User: The target is a DUF937 domain-containing protein from Bacteroidota: MIKDLISKALSTEGADLLEGMGLPSNKNEKALDLAKDSILSGLKDSFSSGNIGDITSAFSGGSSSSLVSSIASNYGSNLISKLGVSDTMAKMISSAIIPMVFKFINNTDEAPTDNDDGVKDLMADLVGGGIKDKIGGMLKGKFNF

The starting binder is an antibody Fv: VH: EVKLEESGGGLVQPGGSMKLSCAASGFDISYYPMDWVRQSPEKGLEWVAEIENDLEKFAIHYAESVKGRFTVSRDDSKSSVYLQMNSLRAEDTGIYYCSGIQFRYWGQGTLVTVSA VL: QVVLTQSPGIMSASPGEKVTITCSASSSVDDLYWFQQKPGTSPKLWIYSASNLASGVPARFRGSGSGTSYSLTISRMEAEDAATYYCQQTGDTSRTFGGGTKLEIK

Predicted complex (target, then binder):
């Protein structure tokens, strides 16, 4: 669910943003893949650390969220190191793409609410992958991935 | 289609004030930094100011030549950027361009003439 | 503040000639852009990040350089390439343009 929403945001709005920036087409797909990985990693780390408020704030607060800023910073670093773009280019890409994804999801009925169940439901897709017993254990105990 | 359209230029006396506007359409400016650039026969192209997006906390940077006299602002809900120019000097005369997406899009420019 | 010095200030070239325009920086720059401008029009981004051609720029154009020394090269001059070319350095807090090179067709 959340993985599909992130992918949809990136393949539609993300692709449009990158096209407007004139990035070479052979770099666009990799830039979007790096964004997906950075968002999923950031969300997983925040969830496993018990920072539920940071996750709900990211979806409701947009670009003012510390989690959004952290994900954007990590994504920018990956763009430089793995795609070879300049510092100024990486800053423009990351500061546009990352907030866009959270805004996109927030404009759906699937955005997490202030309660823990909303975040747990949204994050179940990240933990899933055909492991029912593992999901059940995580919900009963501490957030472990 | 991306468009940037500047307005508000005209004739003003030295020491006067003027406010320029830039209206954007065809893209969501809220994701991007926006810039003002001016051009004169004497100096060619001169960067004036930048205003960053919300993720960058709307940070503002000015060229030294305009610092303290010019104020850039943005209203993302109106897809607009503004340049308030105070204490104008003859050397501020030129065509003022709004530019977006790290200079990939430019408006047509608006002429500012500072003359007694 | 980084000062960009373009050379030459003005030049002419015949069709088919190789053209080289240089941009020298007073200190190392993070990123360097090139713009083309024809009379009565707004500048157009031509080359970004020193060597990447902007959308629609003909393949006869090439950008190169690093540090303090950059160039724009046209492998074979065409009449439509007659324009003024500006280099620009862009960093976190400042941007500066070179003085421009006016390229004319003979």
């Amino acid at each position: 669910m959340i993985k599909d929403l992130i992918s949809k945001a990136l393949s539609t709005e993300g692709a449009d943003l990158l096209e407007g920036m004139g990035l070479p087409s052979n770099k666009n797909e990799k830039a979007l893949d790096l964004a997906k990985d950075s968002i999923l990693s950031g969300l997983k780390d925040s969830f496993s650390s018990g920072n539920i408020g940071d996750i709900t704030s990211a979806f409701s607060g947009g670009s003012s969220s510390s989690l959004v800023s952290s994900i954007a910073s990590n994504y920018g670093s990956n763009l430089i190191s793995k795609l070879g773009v300049s510092d100024t280019m990486a800053k423009m890409i990351s500061s546009a793409i990352i907030p866009m994804v959270f805004k996109f999801i927030n404009n759906t009925d699937e955005a997490p609410t202030d309660n823990d169940d909303g975040v747990k439901d949204l994050m179940a897709d990240l933990v899933g992958g055909g492991i029912k017993d593992k999901i059940g254990g995580m919900l009963k105990g501490k957030f472990n991935f | 289609e991306v468009k940037l359209e500047e307005s508000g230029g005209g004739l003003v006396q030295p020491g006067g004030s003027m406010k320029l506007s830039c209206a954007a359409s065809g893209f969501d400016i809220s994701y991007y930094p926006m810039d003002w650039v001016r051009q004169s026969p004497e100096k060619g192209l001169e960067w004036v100011a930048e205003i960053e997006n919300d993720l960058e906390k709307f940070a503002i940077h000015y060229a030294e030549s305009v610092k303290g006299r010019f104020t850039v602002s943005r209203d993302d809900s109106k897809s607009s950027v503004y340049l308030q120019m105070n204490s104008l000097r003859a050397e501020d005369t030129g065509i003022y361009y709004c530019s977006g997406i790290q200079f990939r899009y430019w408006g047509q420019g608006t002429l500012v003439t500072v003359s007694a | 503040q980084v000062v960009l010095t373009q050379s030459p200030g003005i030049m002419s070239a015949s069709p088919g000639e190789k053209v080289t325009i240089t941009c020298s920086a007073s200190s190392s720059v993070d990123d360097l852009y090139w713009f083309q401008q024809k009379p009565g029009t707004s500048p157009k981004l031509w080359i970004y990040s020193a060597s990447n051609l902007a959308s629609g720029v003909p393949a006869r154009f090439r950008g190169s350089g690093s540090g303090t020394s950059y160039s724009l090269t046209i492998s074979r001059m065409e009449a439509e390439d007659a324009a003024t070319y500006y280099c620009q350095q862009t960093g976190d807090t400042s941007r500066t343009f070179g003085g421009g090179t006016k390229l004319e067709i003979k």

Where do they meet?

Advisor: At a mostly helical site. The heavy chain covers a nonpolar patch around the target's Leu17, Met21 and Met92 and reaches Ser63 and Ser95, while the light chain lies by Ser86 and Thr88. All structures and changes in binding described here are predictions, not measurements.

Binder residues carry H: or L: for heavy or light chain, and target residues have no prefix. Numbering is sequential along each chain. Each mutant is compared with the baseline, the best design so far.

User: What does H:Ile101 to Trp do?

Advisor: The modelled interface deteriorates sharply. This CDR-H3 isoleucine rests against Met21 and Met92, whereas the mutant cannot be placed reliably. The indole may be too bulky to fit beside the methionines.

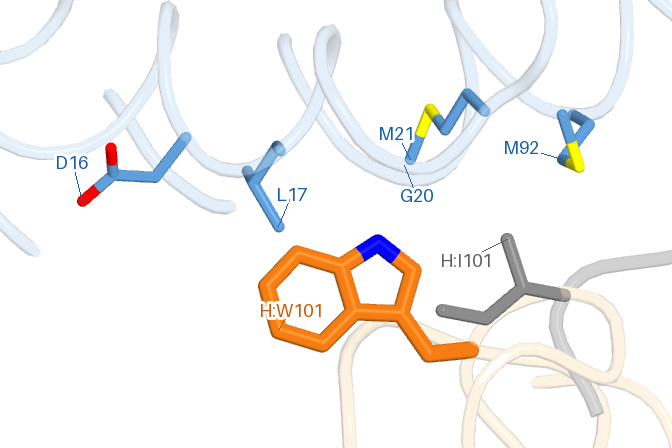
H:Ile101 to Trp near Met21 and Met92, with the old side chain gray, the new one orange and target residues blue. In every panel, a dashed line is a polar contact in that particular model; the text counts only contacts that most of the models share.

User: And L:Thr90 to Ser?

Advisor: That is expected to hurt badly. The threonine, in CDR-L3, touches Thr88, and with serine no dependable pose emerges. The missing methyl group may supply useful packing.

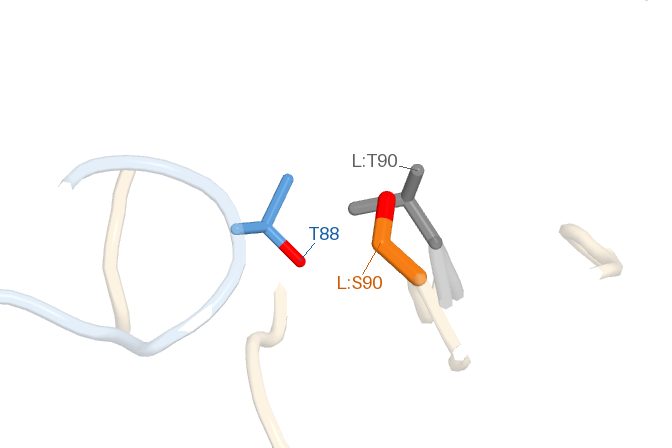
L:Thr90 to Ser beside Thr88.

User: What about L:Tyr48 to Pro?

Advisor: It is computed to be very unfavorable. This framework tyrosine hydrogen-bonds to the backbone of Gly22. The mutant's placement is uncertain, but proline cannot offer that bond and may distort its own backbone.

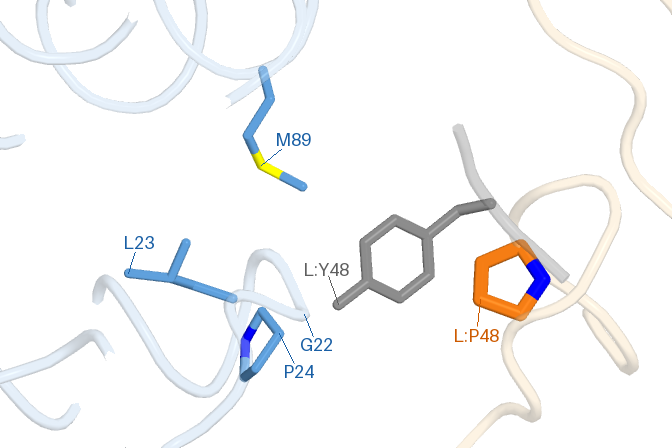
L:Tyr48 to Pro near Gly22, Pro24 and Met89.

User: How does H:Arg104 to Lys fare?

Advisor: It is expected to hurt. The CDR-H3 arginine hydrogen-bonds to the backbone of Met21 and lies against Met21 and Met89. Lysine keeps the charge yet yields no clear pose, suggesting that arginine's reach or flat guanidinium group matters.

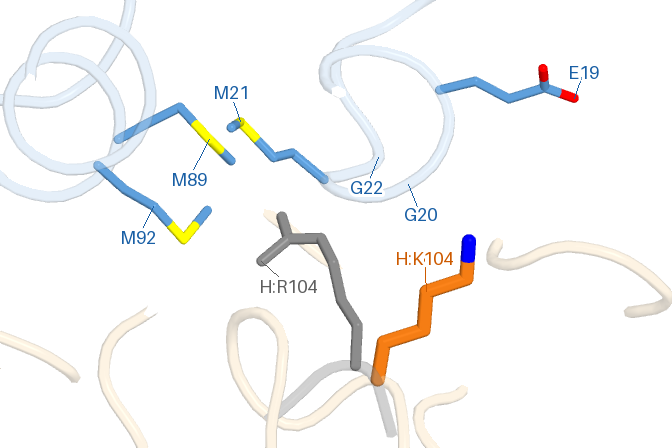
H:Arg104 to Lys near Met21 and Met89.

User: What happens with H:Leu55 to Ser?

Advisor: The modelled interface deteriorates greatly. From CDR-H2, leucine nestles among Ser63, Ser69, Ser95 and Pro99. The mutant's contacts are unresolved, but a small polar serine probably leaves that space unfilled.

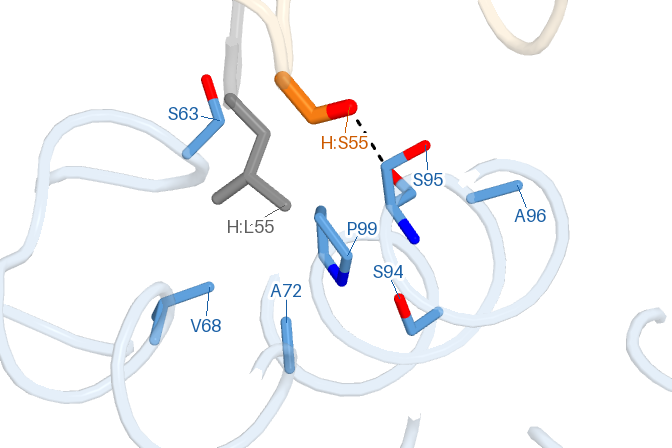
H:Leu55 to Ser among Ser63, Ser95 and Pro99.

User: And H:Tyr31 to Gln?

Advisor: This is computed to be strongly unfavorable. The CDR-H1 tyrosine covers Leu17, Ala96 and Met100. No convincing arrangement appears with glutamine, whose flexible amide is presumably a poor match for that nonpolar surface.

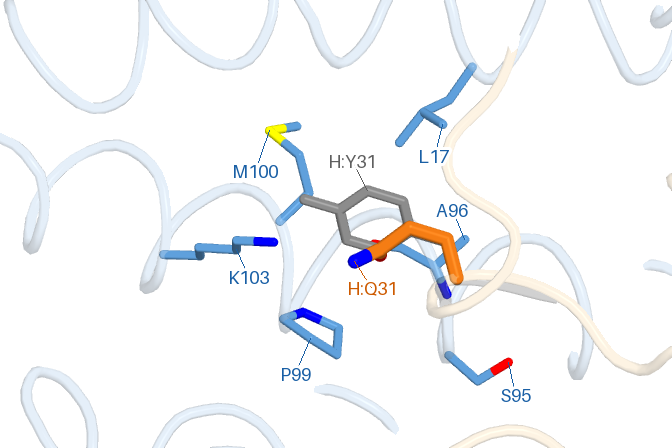
H:Tyr31 to Gln, laid onto the baseline's pose, near Leu17, Ala96 and Met100.

User: What about H:Tyr31 to Asp?

Advisor: It too is expected to hurt severely. The mutant has no trustworthy pose, but aspartate would put a short, charged group where the ring meets Leu17, Ala96 and Met100, and burying a charge is costly.

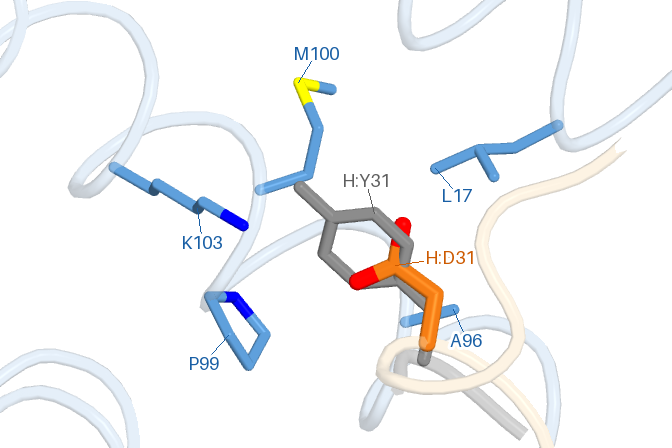
H:Tyr31 to Asp, laid onto the baseline's pose, near Leu17, Ala96 and Met100.

User: What does L:Thr90 to Phe do?

Advisor: The modelled interface improves greatly, and this mutant becomes the baseline. Phenylalanine touches Thr88, as threonine does. Elsewhere, L:Tyr48 gains contact with Met89, while L:Asp31 loses its hydrogen bond to Thr88. Together with the serine result, this suggests that more nonpolar surface suits the position.

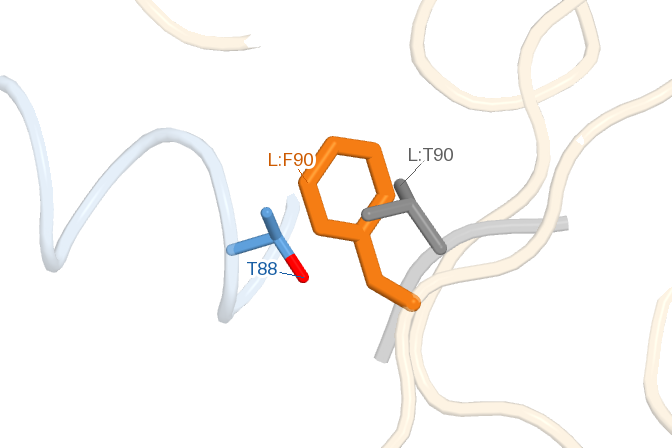
L:Thr90 to Phe beside Thr88.

User: How about H:Asn53 to Lys?

Advisor: The change is computed to be highly unfavorable. This CDR-H2 asparagine hydrogen-bonds to both the backbone and side chain of Ser95. With lysine the binder's position is unclear, perhaps because a long, charged side chain cannot reproduce those close bonds.

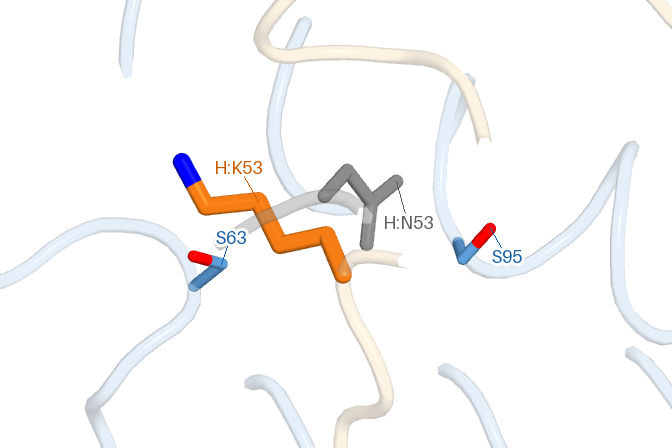
H:Asn53 to Lys near Ser63 and Ser95.

User: And L:Tyr33 to Val?

Advisor: It is expected to hurt a great deal. Neither residue at this CDR-L1 position touches the target consistently. However, H:Asn53 loses a hydrogen bond to Ser95, H:Glu56 its salt bridge with Lys91, and L:Tyr48 its contact with Met89. The tyrosine may therefore support the binding loops indirectly.

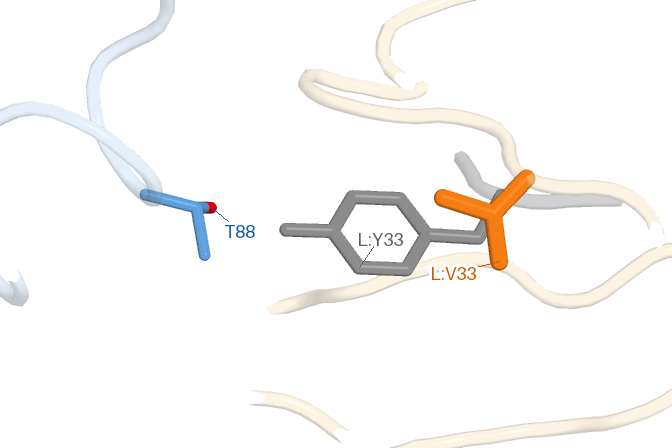
L:Tyr33 to Val, shown with Thr88.

User: What comes of H:Arg104 to Gly?

Advisor: A large deterioration of the modelled interface. In this baseline, arginine lies against Met21 and bonds to its backbone. The mutant cannot be positioned with confidence, and glycine has no side chain to take over that role.

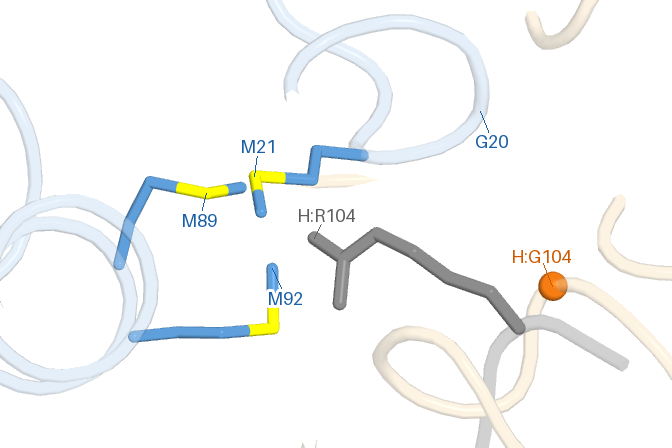
H:Arg104 to Gly near Gly20, Met21 and Met89.

User: How does H:Tyr32 to Leu fare?

Advisor: It is computed to be very unfavorable. The CDR-H1 tyrosine sits against Leu17, Met21 and Met92, while leucine only grazes Met21 and Ala96. H:Tyr31 picks up Lys103, but H:Asn53 loses a hydrogen bond to Ser95 and H:Leu55 loses contact with Val68. Hydrophobicity without the ring's shape seems insufficient.

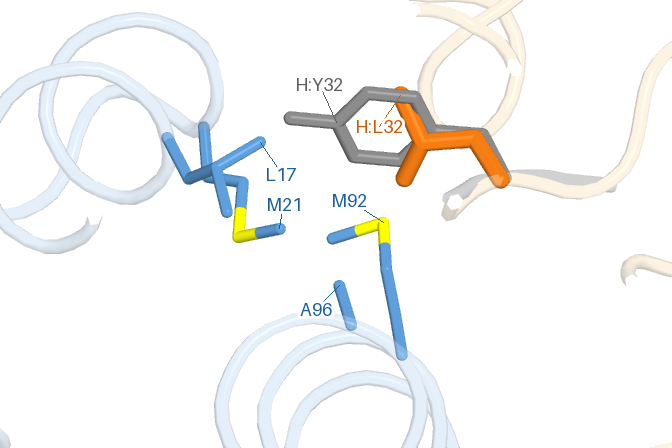
H:Tyr32 to Leu near Leu17, Met21, Met92 and Ala96.

User: What about H:Tyr31 to Trp?

Advisor: The modelled interface deteriorates steeply. Tyrosine's fit over Leu17, Ala96 and Met100 gives way to an uncertain pose. Considering glutamine and aspartate as well, the position seems to need a ring of about tyrosine's size.

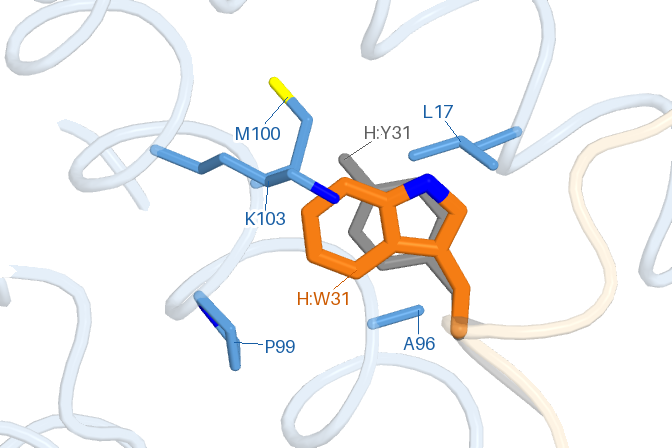
H:Tyr31 to Trp near Leu17, Ala96 and Met100.

User: And H:Glu56 to Tyr?

Advisor: That is expected to help, and it joins L:Phe90 in the baseline. The CDR-H2 glutamate touches Lys91 and forms a salt bridge with it, whereas tyrosine lies against both Lys91 and Ser95. The broader packing may outweigh losing the salt bridge, H:Tyr32's contact with Leu17 and a hydrogen bond from H:Asn53 to Ser95.

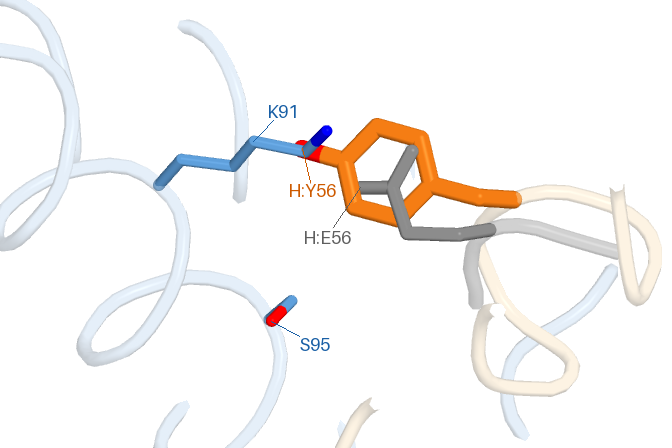
H:Glu56 to Tyr beside Lys91 and Ser95.

User: What happens with H:Tyr32 to Gly?

Advisor: It is computed to be strongly unfavorable. Tyrosine touches Met21 in this baseline, and glycine makes no lasting contact. H:Arg104 gains contact with Met92 and L:Tyr48 with Gly22, but these apparently cannot make up for the ring.

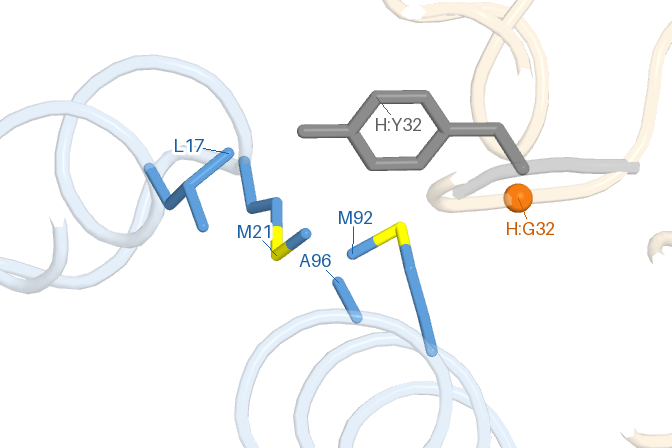
H:Tyr32 to Gly near Leu17, Met21 and Met92.

User: How about H:Leu55 to Phe?

Advisor: The modelled interface improves, so the change enters the baseline. Leucine here touches Ser63, Val68, Ser69 and Ser95. Phenylalanine keeps the serines and trades Val68 for Ala72 and Pro99, plausibly filling the space better, which also fits the serine mutant's result.

Elsewhere, H:Tyr32 regains Leu17 and hydrogen-bonds to its backbone, and H:Pro33 meets Met92. H:Glu52 loses its salt bridge with Lys91, H:Tyr56 its packing against Lys91, and H:Gln102 its packing against Thr88.

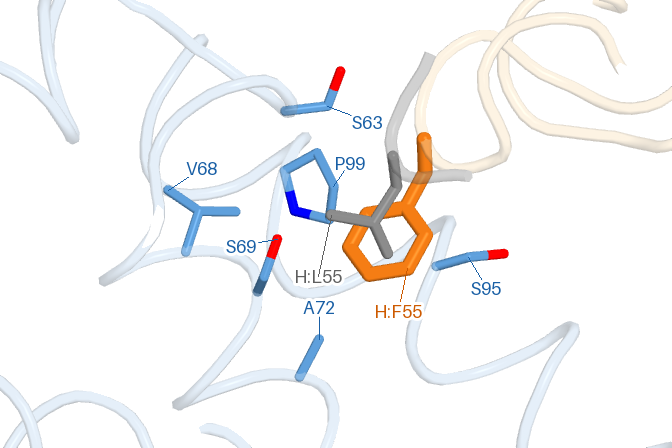
H:Leu55 to Phe among Ser63, Val68, Ser69, Ala72, Ser95 and Pro99.

User: What does L:Tyr48 to Trp do?

Advisor: Predicted binding is essentially unchanged, and the baseline keeps tyrosine. Both rings touch Met89, and tryptophan adds Pro24. H:Tyr56 regains packing against Lys91, but L:Asp31 loses contact with Thr88, and L:Asp30 comes close to the similarly charged Asp87. The gains and losses may cancel.

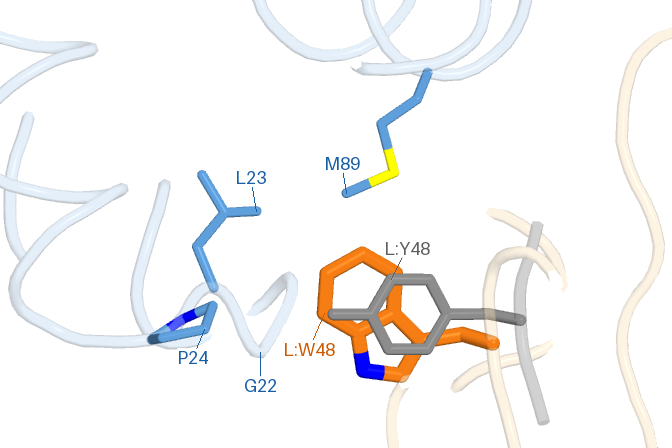
L:Tyr48 to Trp near Pro24 and Met89.

User: Which design comes out best overall?

Advisor: The one combining L:Thr90 to Phe, H:Glu56 to Tyr and H:Leu55 to Phe: VH: EVKLEESGGGLVQPGGSMKLSCAASGFDISYYPMDWVRQSPEKGLEWVAEIENDFYKFAIHYAESVKGRFTVSRDDSKSSVYLQMNSLRAEDTGIYYCSGIQFRYWGQGTLVTVSA VL: QVVLTQSPGIMSASPGEKVTITCSASSSVDDLYWFQQKPGTSPKLWIYSASNLASGVPARFRGSGSGTSYSLTISRMEAEDAATYYCQQFGDTSRTFGGGTKLEIK

Its interface is modelled with confidence, and its predicted binding is far better than that of the starting design.

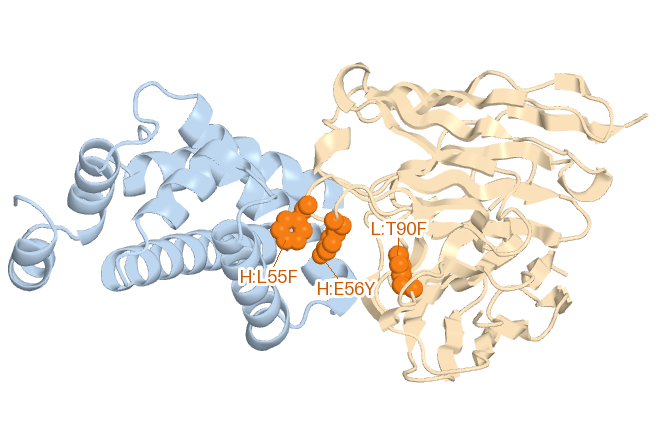
The whole final complex, with the target pale blue, the binder pale orange and the side chains that differ from the start as orange spheres.

User: What does this target want from a binder?

Advisor: The predictions favor keeping H:Tyr31, H:Tyr32 and H:Ile101 over the nonpolar surface formed by Leu17, Met21, Met92, Ala96 and Met100. They also favor specific hydrogen-bonding partners, with H:Asn53 at Ser95 and H:Arg104 at the backbone of Met21. H:Asp54, H:Gln102 and L:Asp31 bond to Ser63, the backbone of Thr88 and Ser86 respectively, though no mutant tests them.

The computed gains come from aromatic rings around that core: L:Phe90 against Thr88, H:Phe55 reaching Ala72 and Pro99, and H:Tyr56 against Ser95, with a hydrogen bond to the backbone of Lys91 in the final design. Salt bridges to Lys91 appear dispensable, and tryptophan can stand in for L:Tyr48 beside Met89.

The predictions argue against shrinking the packing side chains, replacing H:Tyr31 with a small or flexible polar residue, and putting lysine in place of H:Asn53 or H:Arg104. They also disfavor proline for L:Tyr48 and valine for L:Tyr33, even though the latter has no steady hold on the target. Added bulk is expected to help only where there seems to be room, so they favor keeping tryptophan out of the positions held by H:Tyr31 and H:Ile101.